Researcher: The target is the bacterial endoribonuclease VapD: MFAIAFDLIVADTVQHHPSHNASQAYADIRATLTGLGFEWRQGSLYTTDNDSMASIFAAISALKALPWFPLSVRDIRAFRVENWSDFTTIVKGGG

The starting minibinder is: EFPLKYGTNPVNTDGLEIYFIKEEDYYKQGLKYKAPAMSFITLFRILERYIKKKIYDKRPLVIERKDGTFALLLYNKNGELIEEVEEEDQ

A model of the two together, with the target as the first chain:
Amino acid sequence: MFAIAFDLIVADTVQHHPSHNASQAYADIRATLTGLGFEWRQGSLYTTDNDSMASIFAAISALKALPWFPLSVRDIRAFRVENWSDFTTIVKGGG
Amino acid sequence: EFPLKYGTNPVNTDGLEIYFIKEEDYYKQGLKYKAPAMSFITLFRILERYIKKKIYDKRPLVIERKDGTFALLLYNKNGELIEEVEEEDQ
């Protein structure tokens, strides 16, 4: 499983995104990444079950091609997820 | 045929088809390579340069190594290896 995580600079995003709206910018990223086979997990974290780095290349290329994204992103990283554990239920008291 | 017999998902970016294959699947075809490993960042820069310069007469084959690095091979339309790409110093 591969993941992409990014962070946007809100002021730059509002300035450079055509809508001048950060929520719309996040929605556009989500549409782009889900269209390339990524699943939104939480915050700015997206994953794919594709076992090839091809999906990462496509995703980075697509985001870079958005005119506003290079001007607005603080950082963007990709990584392999060898082990995934969801502690949500335990933390919230399920046991 | 070559490069697309096993385990590859082509990526089309601006008309350039880029093929990815895991190293073990490449070896299963009875093939070898000597191209040095490169980081994903270096790979991305090289491929982006090919796209920007519209170098579409080459067929890039990216070999994915278990350690998260890559080797890049360029094939012609006849499936013949024409270049093993060396990592450029950063």

Modeller: All structures and effects on binding here come from computed models of the complex, not from measurements.

Researcher: What does F44W/E64L do to the binder?

Modeller: F44, in helix 2, lies against target F57, I60 and S61. E64, in strand 3, hydrogen-bonds to target S52 and the M53 backbone. Computed binding goes down sharply, leaving no reliable pose. Leucine cannot make those bonds, and tryptophan may be too bulky.

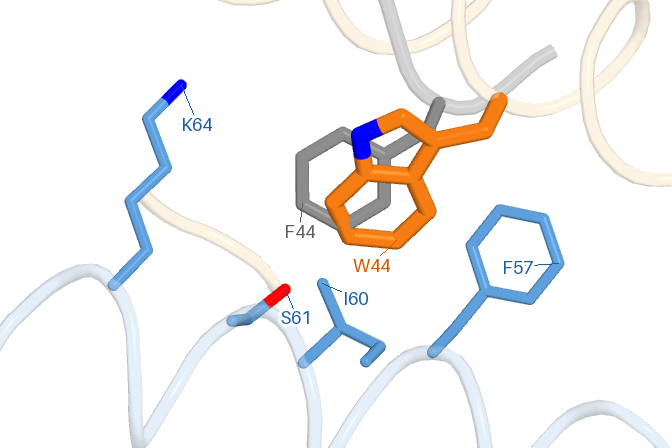
F44W beside target F57, I60 and S61, with the old side chain gray, the new one orange and target residues blue. These views use one predicted model apiece and draw its polar contacts as dashes; the text follows the consensus of the predictions, so the two can differ.

Researcher: And L47H/E64Y?

Modeller: L47, in helix 2, touches target F57, while E64 bonds to target S52 and M53. This variant is predicted to be deleterious. H47 still meets F57 and Y64 rests on M53, but the glutamate's hydrogen bonds vanish, as does one from binder K22 to the target D51 backbone. Packing apparently does not compensate.

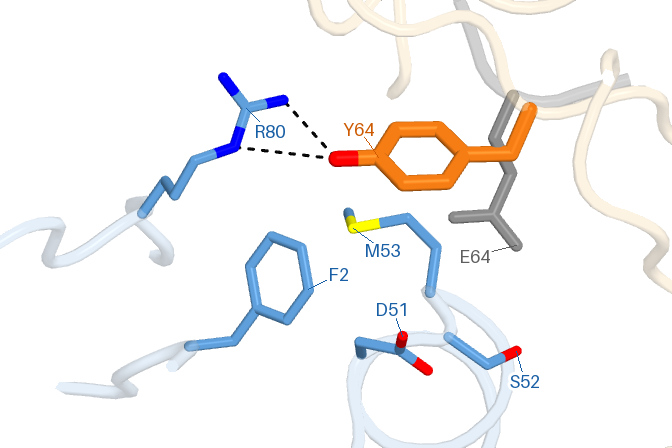
E64Y near target D51, S52 and M53.

Researcher: How about F44K/E64L?

Modeller: These replacements remove the ring on target F57 and I60 and the carboxylate at target S52. The predicted effect is strongly deleterious, with no dependable placement. A charge facing hydrophobic residues and a hydrocarbon facing hydrogen-bond donors are both plausible causes.

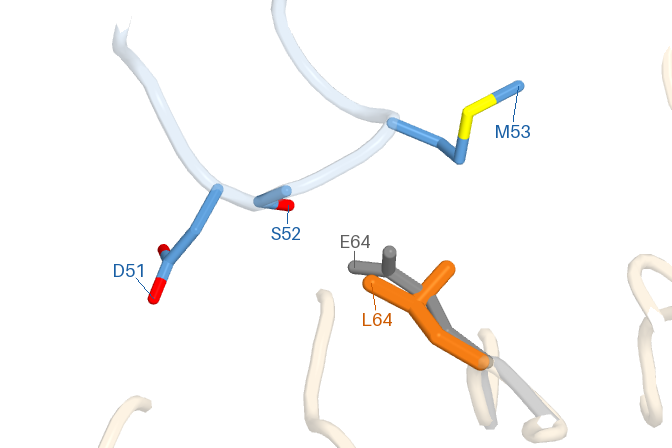
E64L overlaid on the reference pose, near target D51, S52 and M53.

Researcher: What happens with N9T/F20K?

Modeller: N9, in strand 1, grazes target N50 and A54. F20, in strand 2, covers target M53, A54 and F57. Computed binding goes down and the pose becomes uncertain. Lysine probably suits that nonpolar patch poorly, though its effect is not isolated.

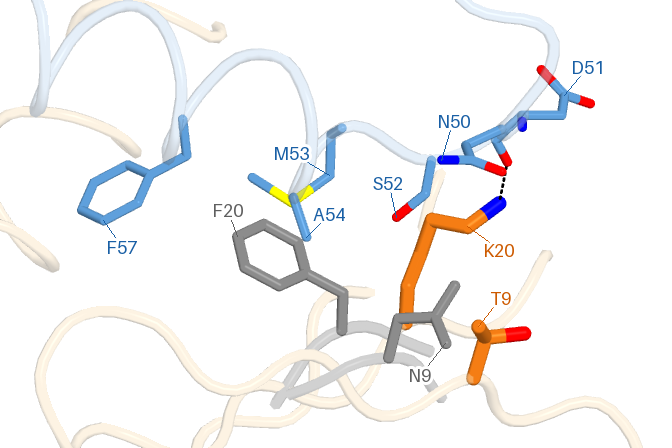
N9T/F20K with target N50, M53, A54 and F57.

Researcher: And L47D/E64P?

Modeller: L47 contacts target F57, and E64 bonds to target S52 and M53. Computed binding drops steeply, and no convincing complex emerges. Aspartate may be costly to bury, while proline gives up the hydrogen bonds and could distort the strand.

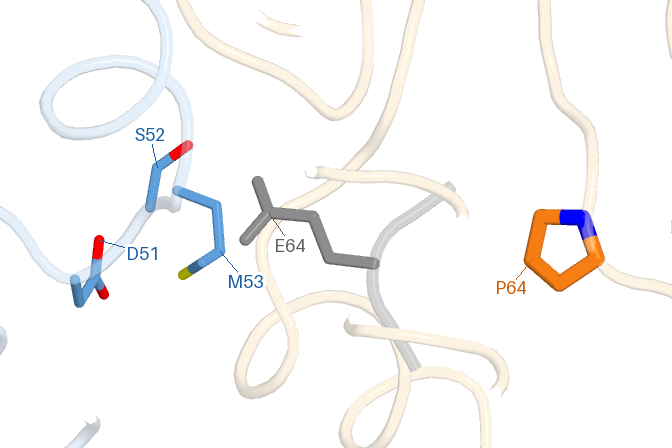
E64P overlaid on the reference pose, beside target D51, S52 and M53.

Researcher: What about I18K/F44R?

Modeller: I18, in strand 2, and F44 both press against target F57. The pair is predicted to be highly deleterious. No pose is trustworthy, but placing two positive charges in the hydrophobic cluster around that ring is a likely cause.

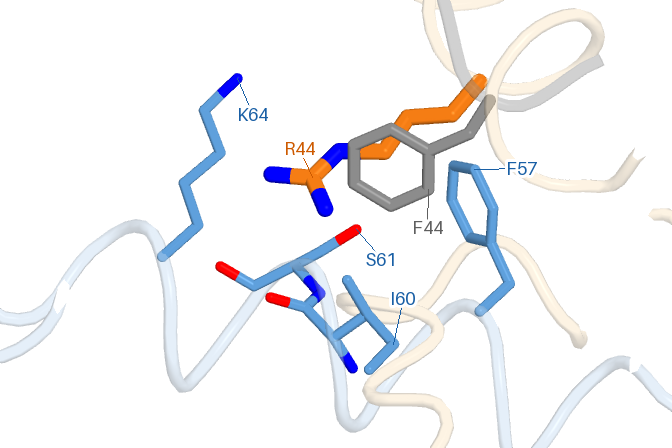
F44R overlaid on the reference pose, near target F57, I60 and S61.

Researcher: How does N9Q/F20W fare?

Modeller: N9 only brushes the target, whereas F20 sits on its M53, A54 and F57. Computed binding goes up, and this variant becomes the reference. Q9 skims target N50 and S52, and W20 keeps the phenylalanine's partners. Binder T13 gains contact with target F57, while binder V11 loses target A58. The larger ring may cover the patch better, though either replacement could be responsible.

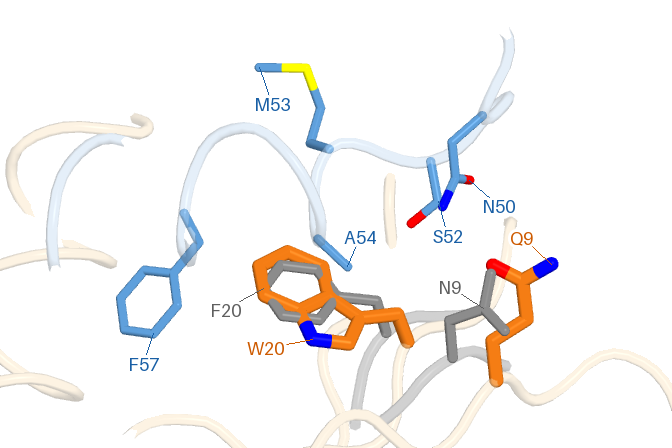
N9Q/F20W with target N50, S52, M53, A54 and F57.

Researcher: What does I51V/F70K do?

Modeller: Binder I51, in helix 2, touches target F57, and F70, in strand 4, touches target M53. The change is predicted to be deleterious. V51 has no steady contact, K70 still meets M53, and binder K22 loses its backbone bond to target D51. Valine may be too short, and lysine a poorer partner for methionine.

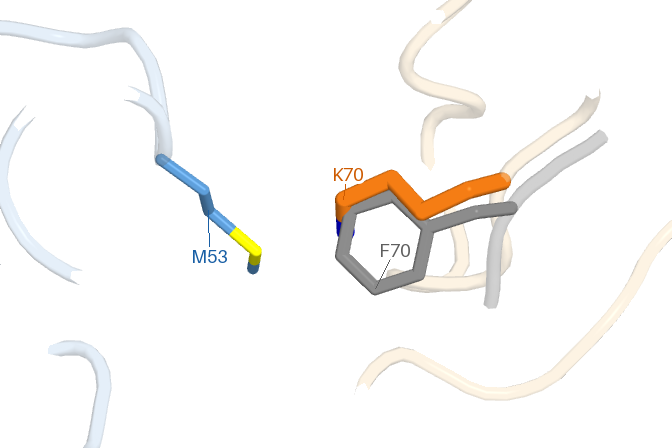
F70K beside target M53.

Researcher: And I18V/W20I?

Modeller: Both existing residues contact target F57, and W20 also covers target M53 and A54. Computed binding falls a long way, with no credible pose. Both replacements are hydrophobic but smaller, suggesting that size and shape matter too.

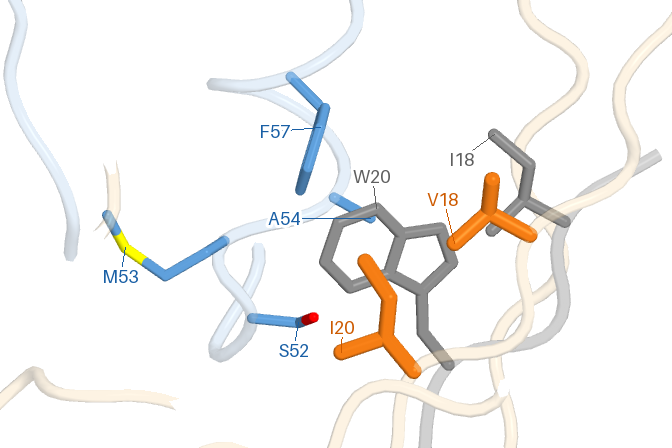
I18V/W20I near target M53, A54 and F57.

Researcher: What about T13M/F44N?

Modeller: T13, in strand 1, touches target F57, and F44 now rests on target F57 and I60. Computed binding goes down. M13 reaches target F57 and S61, and binder Q9 bonds to target N50. However, N44 loses I60, binder F40 loses target I56, and K22's backbone bond disappears. Weaker hydrophobic packing may outweigh the gains.

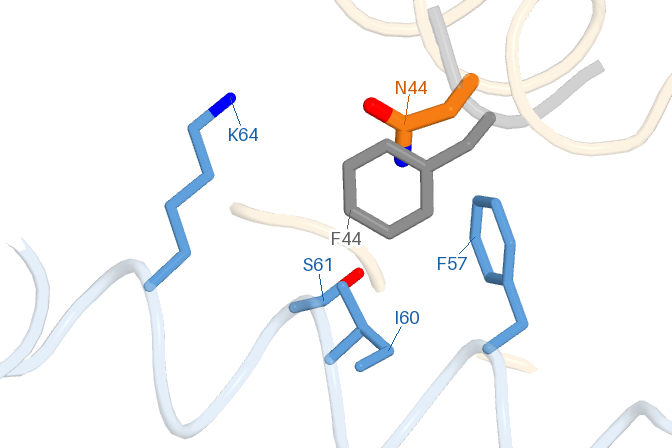
F44N with target F57, I60 and S61.

Researcher: And F44N/L47F?

Modeller: Both helix residues contact target F57, with F44 also reaching I60. The combination is predicted to be deleterious. F47 keeps its contact, but N44 hardly reaches F57. Although binder Q9 gains a bond to target N50 and V11 regains target A58, a ring at 47 seemingly cannot substitute for one at 44.

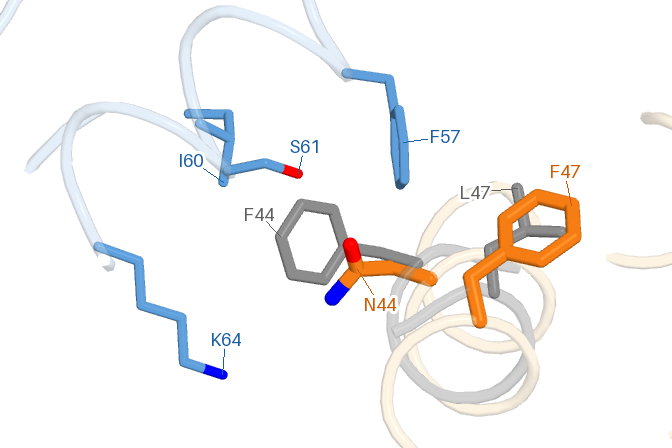
F44N/L47F near target F57, I60 and K64.

Researcher: What happens with I18W/F44M?

Modeller: I18 adjoins target F57, and F44 spans target F57 and I60. Computed binding goes down markedly, and the binder's placement is unresolved. Tryptophan may crowd the cluster, while methionine lacks the ring's flat face.

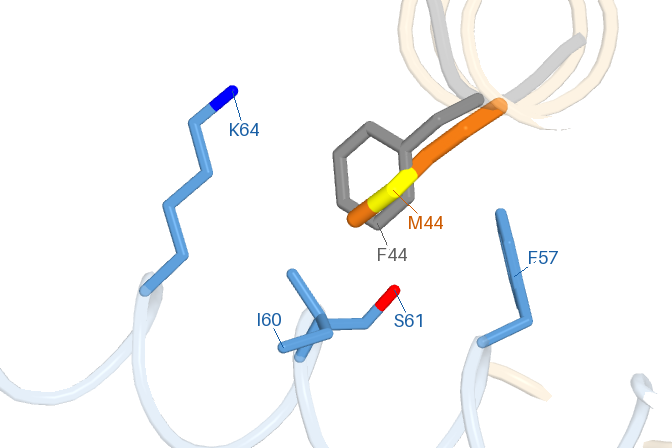
F44M beside target F57, I60 and S61.

Researcher: How about T13V/K53R?

Modeller: T13 touches target F57, while binder K53, in helix 2, has no consistent target contact. The variant is predicted to be beneficial and becomes the reference. V13 meets target F57 and S61, and R53 still has no steady partner. Exchanging a hydroxyl for a methyl beside the ring plausibly helps, but arginine may contribute.

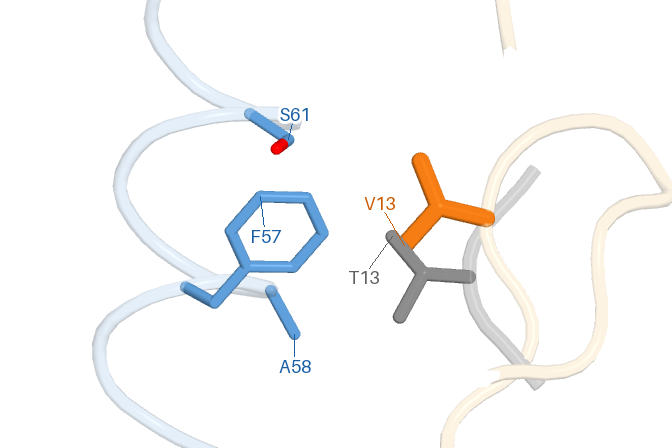
T13V with target F57, A58 and S61.

Researcher: And V11K/E64Y?

Modeller: V11, in strand 1, rests on target A54, and E64 bonds to target S52 and the M53 backbone. This is predicted to be strongly deleterious. K11 still touches A54, while Y64 bonds to the target D51 backbone instead. That bond may be a poor trade, and lysine brings charge to a nonpolar contact.

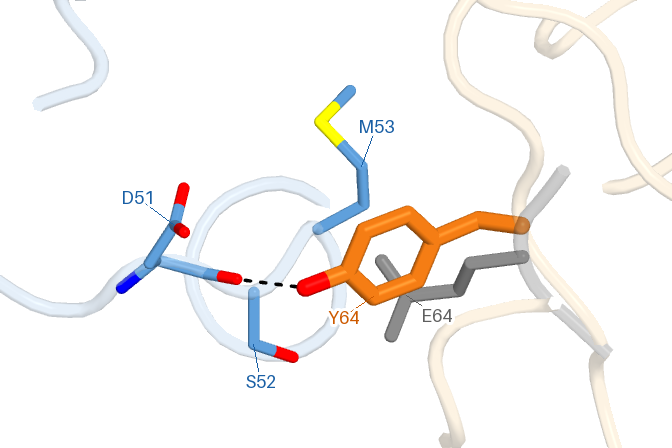
E64Y beside target D51, S52 and M53.

Researcher: What does I55A/K58I do?

Modeller: Both are binder loop residues without lasting target contacts. Computed binding goes up, making this the reference. Neither new residue engages the target steadily, so the contacts do not explain the gain.

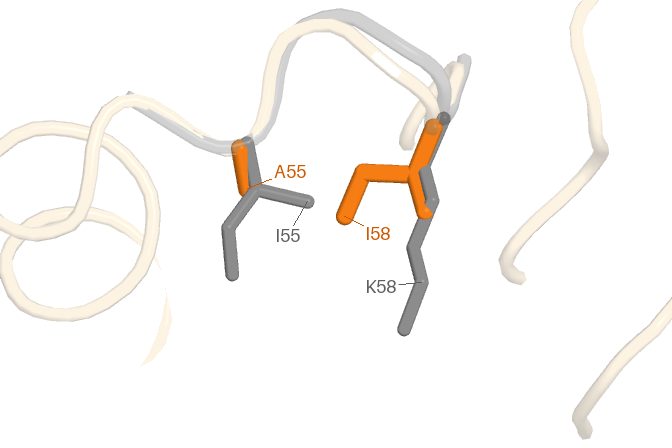
I55A/K58I, with no target residue close enough to draw.

Researcher: What about Q9S/F44H?

Modeller: In this reference, Q9 hydrogen-bonds to target N50, and F44 lies on target F57 and I60. Computed binding goes down. S9 loses contact, while H44 keeps both partners. Serine is probably too short, and histidine may be too polar.

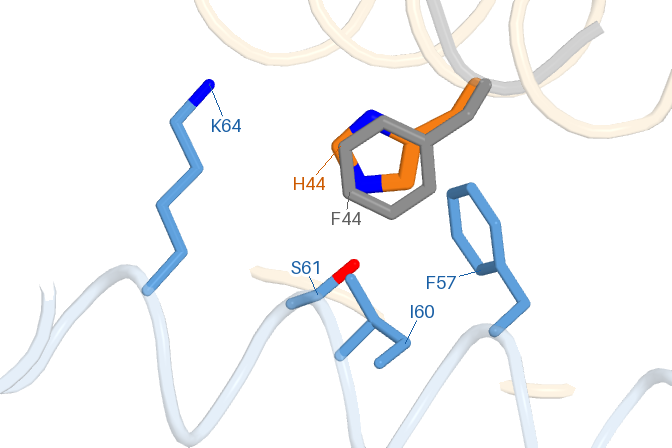
F44H near target F57, I60 and S61.

Researcher: Which design comes out best overall?

Modeller: The one carrying N9Q/T13V/F20W/K53R/I55A/K58I. Its computed binding is far above that of the start, and its interface is confidently predicted. Its sequence is: EFPLKYGTQPVNVDGLEIYWIKEEDYYKQGLKYKAPAMSFITLFRILERYIKRKAYDIRPLVIERKDGTFALLLYNKNGELIEEVEEEDQ

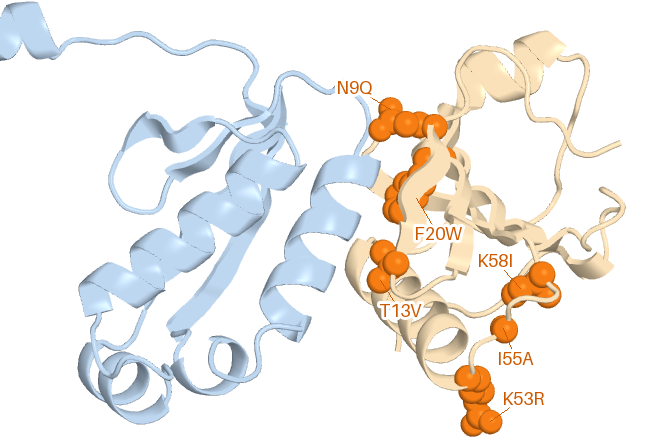
The final complex, with the target pale blue, the binder pale orange and side chains that differ from the start as orange spheres.

Researcher: What does this target want from a binder?

Modeller: The predictions favor a close-fitting hydrophobic surface against the target helix bearing M53, A54, I56, F57 and I60, with F57 at the center. The binder supplies aromatic rings through W20, F40, F44 and F70, and aliphatic side chains through V11, V13, I18, L47 and I51.

Polar contacts border that surface. Binder E64 bonds to target S52 and the M53 backbone, and binder Q9 to target N50. Binder K22 and E48, which no variant alters, form salt bridges with target D51 and K64, respectively.

The predictions disfavor adding charged or polar residues to the hydrophobic cluster, shrinking its side chains, or giving up binder F44 or E64. Because every variant pairs two replacements, these preferences are inferred from patterns rather than established position by position.